# Designing a minibinder for a Polynucleobacter DUF4156 domain-containing protein

Our target was a DUF4156 domain-containing protein from Polynucleobacter.

The target sequence: MKMVSHYLVVFLGLMLAACSTPVSQFGVYRQSDGTVGVHAPKDAKENEAQEVALEECKKEGKRTATILESRKTVNDRFPLTYIYLCR

The starting minibinder: GPEKIYYLFVFPKGSREIEKIRVSESQIDIMIRRLVRKEKIDEIMIEDEDGNSVKSLSKKLLKKYQ

Predicted starting complex, target first:
Amino acid sequence: MKMVSHYLVVFLGLMLAACSTPVSQFGVYRQSDGTVGVHAPKDAKENEAQEVALEECKKEGKRTATILESRKTVNDRFPLTYIYLCR
Amino acid sequence: GPEKIYYLFVFPKGSREIEKIRVSESQIDIMIRRLVRKEKIDEIMIEDEDGNSVKSLSKKLLKKYQ
């Protein structure tokens, strides 16, 4: 029972936490008005989209991402788009 | 009157940074074909100028433009 690899335990934990959406599955774009749009995959939580937006805002030297709007889309894979203001 | 404007949201394979492209209605198909021939694309979402989602093209559908 020695070293079952911690990578196996971590990997299994990630599989069991499949309720969280990997940040790589989001789509993000910046706009010239200081906002960031996030196309969220199905079942993504808004706080996960906010984290994606915040990372993008930090590239512009801002500290926060405040939600302005959410919109439904016709795309079942990306059913919601969120718009954030970088401050 | 002036031609309607749309926005393409292009999801390149392997990146979450999508490209937003402003196109006139008559140039939509030409632009999509150019994009898919240039790089691997997982999705293109299309909005009208008011921000309404009007169409989406999955990878399977994008193959028809190559």

Every structure and outcome I describe was computed, and none was measured by experiment.

## 1. E17D

With E17D, the binder's predicted hold on the target tightened. Glu17, in a binder loop, had formed a salt bridge with the target's Lys59 while lying near the like charge of its Glu56. The shorter Asp17 lost the bridge and stayed near Glu56, so the contacts did not explain the gain. This design became the incumbent, the best so far and the base for the next mutation.

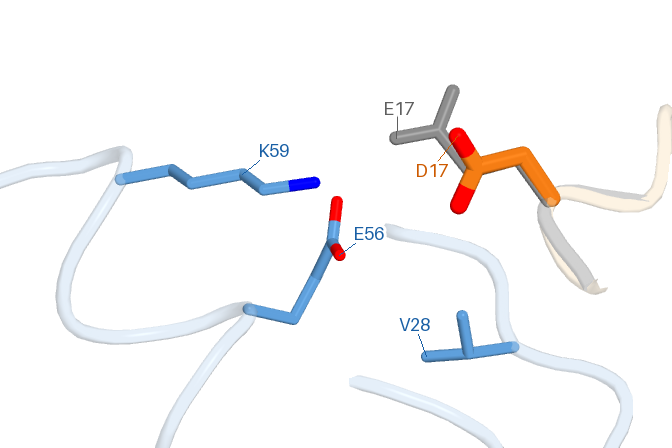
E17D is shown with the old side chain in gray, the new one in orange, and the target's Val28, Glu56 and Lys59 in blue. These views use one predicted model apiece and draw its polar contacts as dashes; the discussion ignores those that don't recur across predictions.

## 2. S53A

Swapping in S53A left a far weaker predicted binder, and the incumbent stayed. The binder's loop residue Ser53 had rested against the target's Thr73 and Val74 and hydrogen-bonded to the Val74 backbone. With alanine, the complex could not be modelled reliably. Since alanine is serine without its hydroxyl, I suspect that hydrogen bond helped anchor the loop.

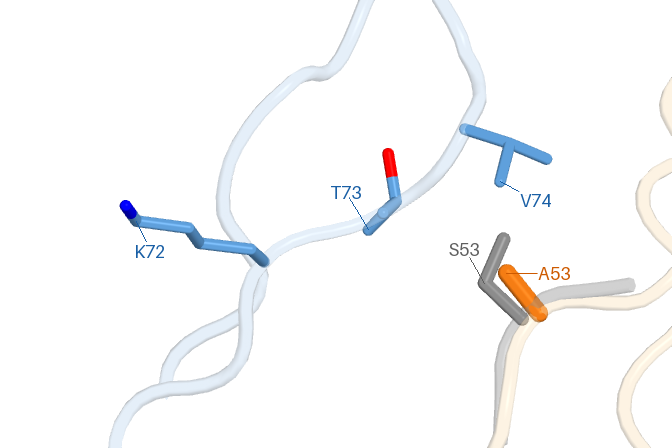
S53A is shown with the target's Lys72, Thr73 and Val74.

## 3. E47Y

With E47Y, the modelled complex seemed much more loosely bound. Glu47, on the binder's third strand, had only grazed the target's His39 and Arg71. Tyr47 settled against His39, but the binder's Ser53 lost its packing on the target's Val74. Perhaps the ring disturbed the fit, or the negative charge near Arg71 was missed. The incumbent kept Glu47.

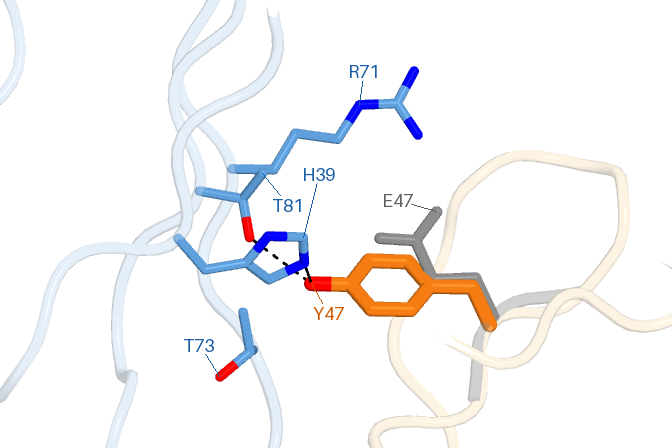
E47Y is shown with the target's His39, Arg71, Thr73 and Thr81.

## 4. R16Q

My read on R16Q was a large loss in predicted affinity. The binder's loop residue Arg16 had paired backbone to backbone with the target's Val28, leaned on Val28 and Val52, and formed a salt bridge with Glu55.

Gln16 kept the backbone pairing, lay against the target's Val23 and Ser24, and hydrogen-bonded to the backbones of Val23 and Phe26. Those new contacts apparently could not replace arginine's reach and charge, and Arg16 stayed.

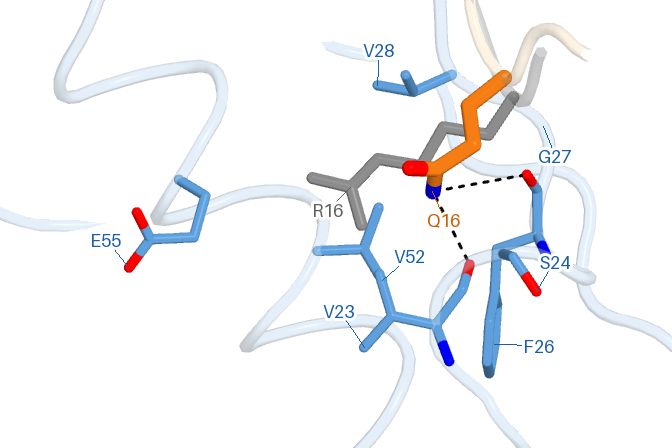
R16Q is shown with target residues including Val23, Phe26, Val28 and Glu55.

## 5. V54T

Following V54T, the binder was predicted to bind less tightly, and the incumbent stood. On the binder's fourth strand, valine and threonine alike only brushed the target's Val74. Elsewhere, the binder's Met45 gained contact with the target's Asn75. Neither observation accounted for the loss.

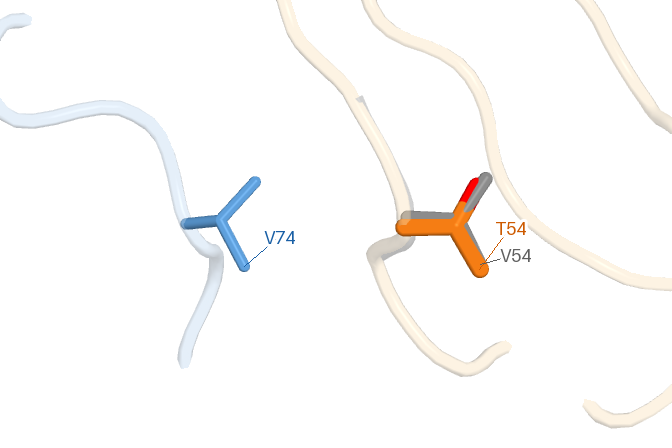
V54T is shown with the target's Val74.

## 6. R16D

With R16D, the predicted hold on the target loosened sharply. The binder's Asp16 kept the backbone bond to the target's Val28 and touched Ser24, but gave up the packing on Val28 and Val52 and the bridge to Glu55. The binder's Met45 again reached the target's Asn75. A short acid seemed poorly suited to replace a long base facing a glutamate, and the incumbent stayed.

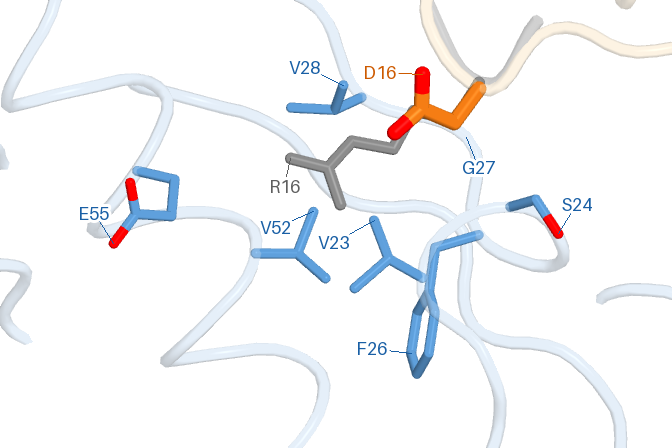
R16D is shown with target residues including Ser24, Val28, Val52 and Glu55.

## 7. F9E + R16P

Swapping in F9E + R16P gave a weaker predicted binder, so neither mutation was kept. Phe9, on the binder's first strand, had lain against the target's Tyr29 and His39. Glu9 touched and hydrogen-bonded to His39 but left Tyr29. Pro16 kept the backbone bond to the target's Val28 and contacted Val23 and Val28, without the Glu55 bridge.

The binder also lost the hydrogen bond from its Lys20 to Gln31, and the packing of its Met45 on Phe78 and its Ser53 on Val74. The drop was milder than with glutamine or aspartate at position 16, but I could not separate the two mutations' effects.

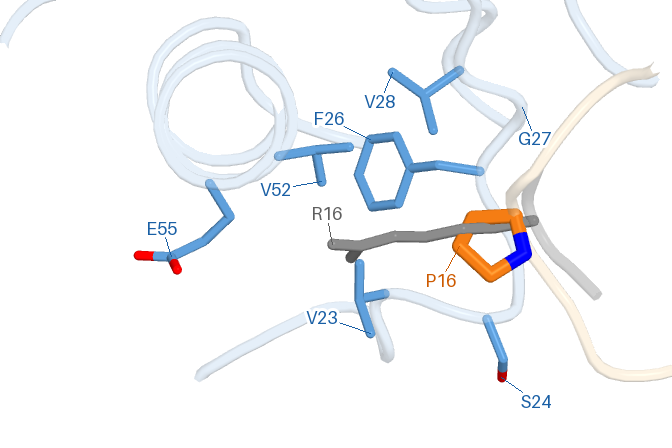
R16P is shown with target residues including Val23, Val28, Val52 and Glu55.

## 8. F9Y + I18F

With F9Y + I18F, the complex seemed far more loosely bound in the prediction, and the incumbent remained. The binder's loop residue Ile18 had nestled against the target's Gly27, Val28, Tyr29 and His39, with a backbone bond to Val28. The binder's Phe9 shared that Tyr29 and His39 surface. No trustworthy arrangement emerged for the pair. Enlarging both may have crowded the patch, though either could have been responsible.

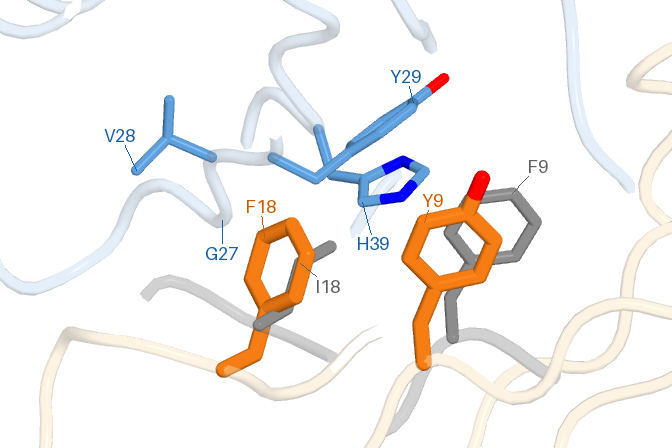
F9Y + I18F is shown with the target's Gly27, Val28, Tyr29 and His39.

## 9. S53Y

For S53Y, my read was probably a steep loss in computed affinity, and Ser53 stayed. The binder's placement became uncertain. Tyrosine does carry a hydroxyl, but at the far end of a large ring. Taken with alanine, this suggested that the spot beside the target's Thr73 and Val74 needed both small size and a well-placed hydrogen bond.

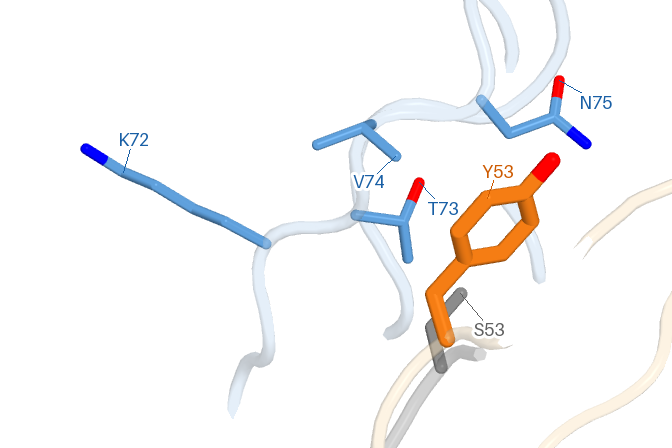
S53Y is shown with the target's Lys72, Thr73, Val74 and Asn75.

## 10. E47V

Following E47V, the binder was expected to bind much less tightly, and the incumbent held. No dependable model of the complex emerged. Valine is small and comfortable in strands, so bulk alone could not explain both this result and tyrosine's. Both mutations removed the binder's negative charge near the target's His39 and Arg71, which seemed the likelier common cause.

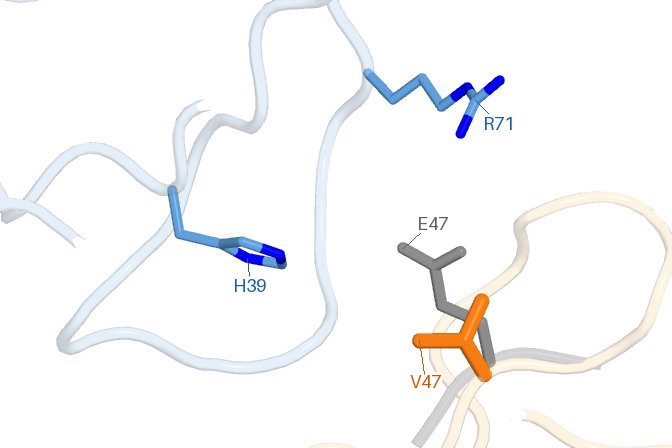
The E47V variant is laid onto the earlier design's pose, with the target's His39 and Arg71.

## 11. E47Q + S56N

With E47Q + S56N, the modelled hold on the target loosened greatly, and both mutations were dropped. Ser56, on the binder's fourth strand, had touched and hydrogen-bonded to the target's Asn75. Asparagine added bulk there, while glutamine kept roughly the shape of the binder's Glu47 without its charge. The binding geometry was too uncertain to read, and I could blame neither mutation alone.

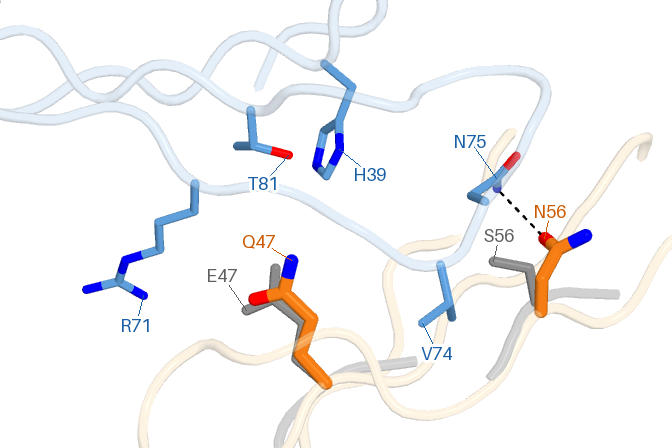
E47Q + S56N is shown with the target's His39, Arg71, Val74, Asn75 and Thr81.

## 12. E47I + S53F

Swapping in E47I + S53F produced a much weaker predicted binder, again without a reliable placement. The binder gave up both the acid near the target's Arg71 and the hydroxyl beside its Val74 for hydrophobic side chains. Given the earlier single mutations, either might have been enough. The incumbent was unchanged.

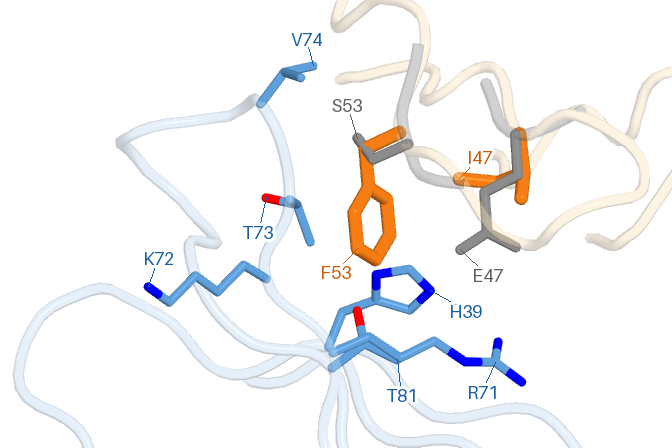
The E47I + S53F variant is laid onto the earlier design's pose, with target residues including His39, Arg71, Thr73 and Val74.

## 13. E47K

With E47K, the computed complex seemed far more loosely bound, so Glu47 stayed. The binder's Lys47 touched the target's His39 and hydrogen-bonded to His39 and Thr81, and the backbones of the binder's Asp50 and Gly51 bonded to the target's Arg71. However, the binder's Met45 traded Phe78 for Asn75, and its Ser53 stopped packing on Val74.

Notice that new hydrogen bonds did not rescue this design. Like every other replacement here, lysine removed the negative charge, which may have mattered more than glutamate's faint contacts suggested.

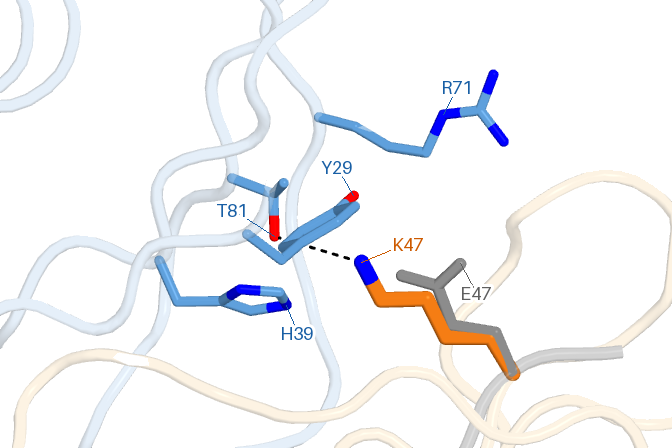
E47K is shown with the target's Tyr29, His39, Arg71 and Thr81.

## 14. I18V + G51D

My read on I18V + G51D was probably a gain in predicted affinity, and this design became the incumbent. The binder's smaller Val18 stopped packing on the target's Val28 but kept the backbone bond to it, along with contacts to Gly27, Tyr29 and His39.

In another binder loop, Gly51 had hardly reached the target's Arg71, whereas Asp51 lay against it and formed a salt bridge. The binder's Met45 also picked up Asn75. The bridge was a tempting explanation, but neither mutation was tested alone.

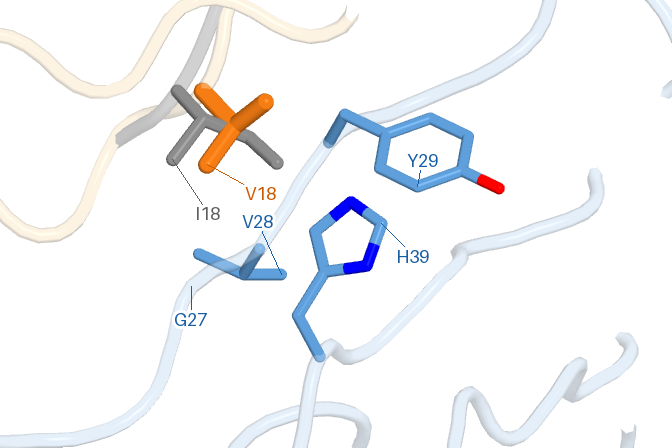
I18V is shown with the target's Gly27, Val28, Tyr29 and His39.

## 15. D42G + E43R

Following D42G + E43R, the binder was predicted to bind far less tightly, and neither mutation was kept. On the binder's third strand, Asp42 had skimmed the target's Arg77, while Glu43 had formed a salt bridge with it and a hydrogen bond to Asn75.

Gly42 made no lasting contact. Arg43 lay against the target's Asn75 and Phe78 but brought a positive charge close to Arg77, and the binder's Val18 lost contact with His39. Turning attraction into repulsion plausibly hurt, though glycine may also have loosened the strand.

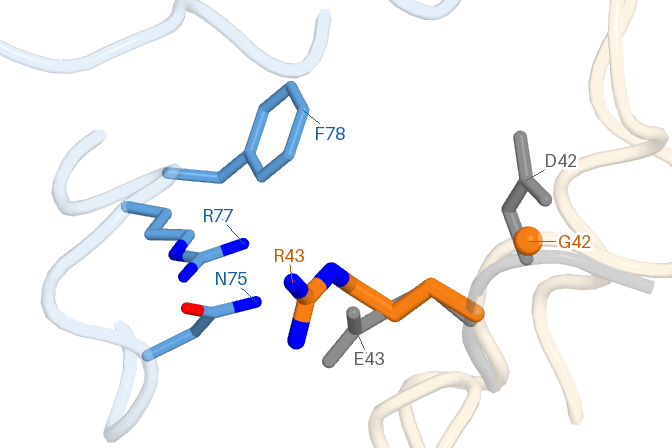
D42G + E43R is shown with the target's Asn75, Arg77 and Phe78.

## 16. F11L

With F11L, the predicted hold on the target tightened, giving us a new incumbent. Phe11, on the binder's first strand, had contacted the target's His39 and Phe78, and Leu11 kept only Phe78. Meanwhile, the binder's Val18 came to rest on Val28, its Asp42 formed a salt bridge with Arg77, and its Glu43 packed against that same arginine. I inferred that a smaller hydrophobic side chain let the surrounding surfaces settle together.

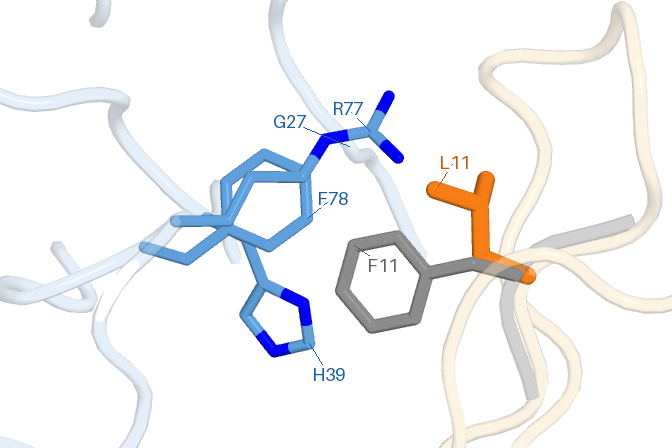
F11L is shown with the target's Gly27, His39, Arg77 and Phe78.

## 17. M45K

Swapping in M45K left a far weaker predicted binder, and Met45 stayed. From the binder's third strand, methionine had fitted among the target's His39, Thr73, Asn75 and Phe78. With lysine, no convincing complex was modelled. Lysine is similarly long and flexible, so the likely cost was placing a charge in this closely packed spot.

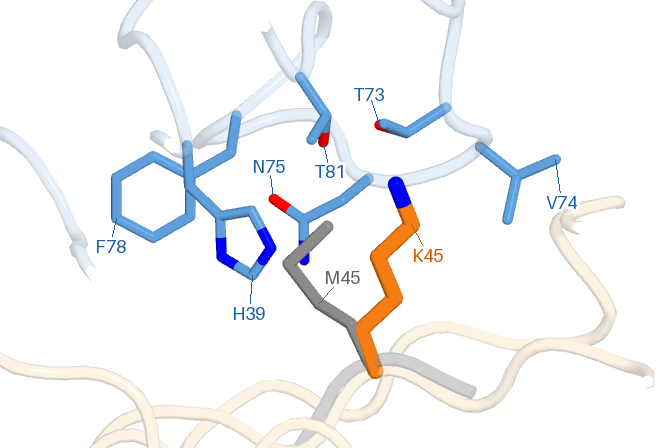
The M45K variant is laid onto the earlier design's pose, with target residues including His39, Thr73, Asn75 and Phe78.

## 18. L11I + K55L

With L11I + K55L, the modelled complex seemed more loosely bound, and the incumbent stood. The binder's Ile11 met the target's Phe78 as leucine had. On the binder's fourth strand, Leu55 only grazed the target's Val74, like lysine before it. Isoleucine's branching may have fitted less well, but the contacts showed no cause and neither mutation was isolated.

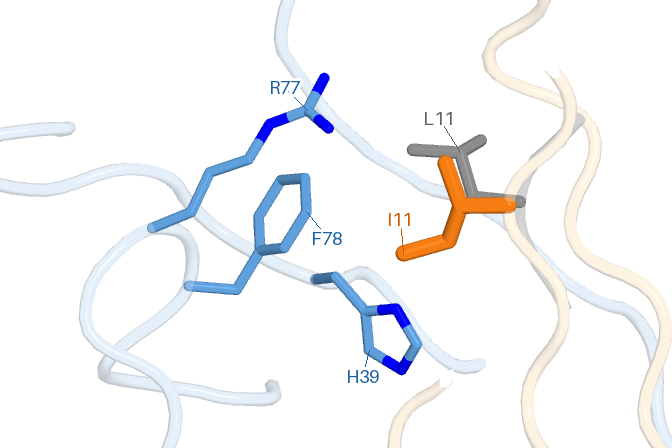
L11I is shown with the target's His39, Arg77 and Phe78.

## 19. K55M

My read on K55M was probably no real difference in predicted affinity, so the incumbent kept Lys55. The binder's Met55 was just as marginal a neighbor of the target's Val74. Lysine's charge apparently contributed little at this edge of the interface.

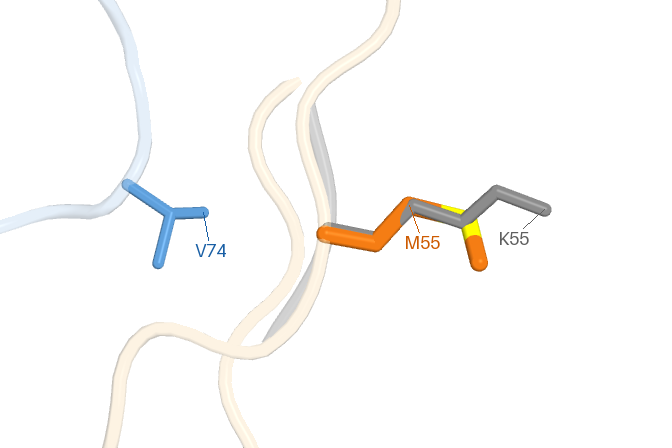
K55M is shown with the target's Val74.

## What this target wanted from a binder

The best design overall was design 16, carrying F11L + E17D + I18V + G51D. It was predicted to bind far better than the starting design, with a confidently modelled interface.

Its sequence: GPEKIYYLFVLPKGSRDVEKIRVSESQIDIMIRRLVRKEKIDEIMIEDEDDNSVKSLSKKLLKKYQ

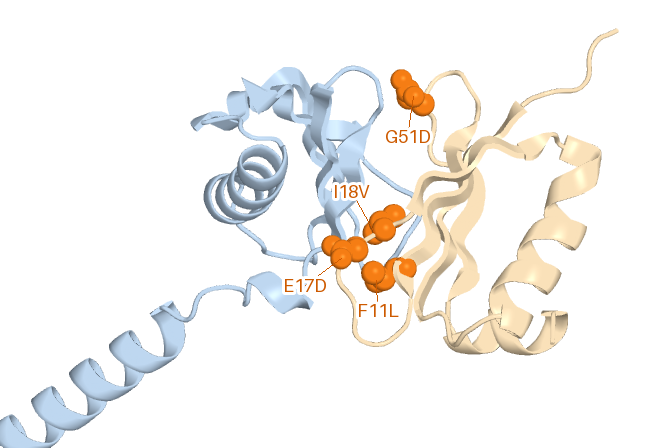
The final complex is shown with the target in pale blue, the binder in pale orange, and the side chains that differ from the start as orange spheres.

The predictions favored a closely fitted hydrophobic center. The binder's Phe9 and Val18 covered the target's Tyr29 and His39, while its Leu11 and Met45 met Phe78. Leucine did better than phenylalanine at position 11, and position 45 favored methionine over a charged lysine.

They also favored hydrogen bonds to the target's backbone, from the binder's main chain at positions 16 and 18 to Val28, and from a small serine at 53 to Val74. The binder's Lys20 bonded to Gln31, and its Glu43 and Ser56 to Asn75, though none of these was tested alone.

Around that center, the models mostly favored complementary charges: the binder's Arg16 facing the target's Glu55, acids at 42 and 43 near Arg77, and Glu47 and Asp51 near Arg71. Asp17 and Val54 were preferred for reasons the contacts did not reveal, while position 55 tolerated methionine.

The predictions argued against replacing the binder's Arg16, Glu47 or Ser53, enlarging positions 9 and 18 together, or putting positive charge at 45 or beside the target's Arg77.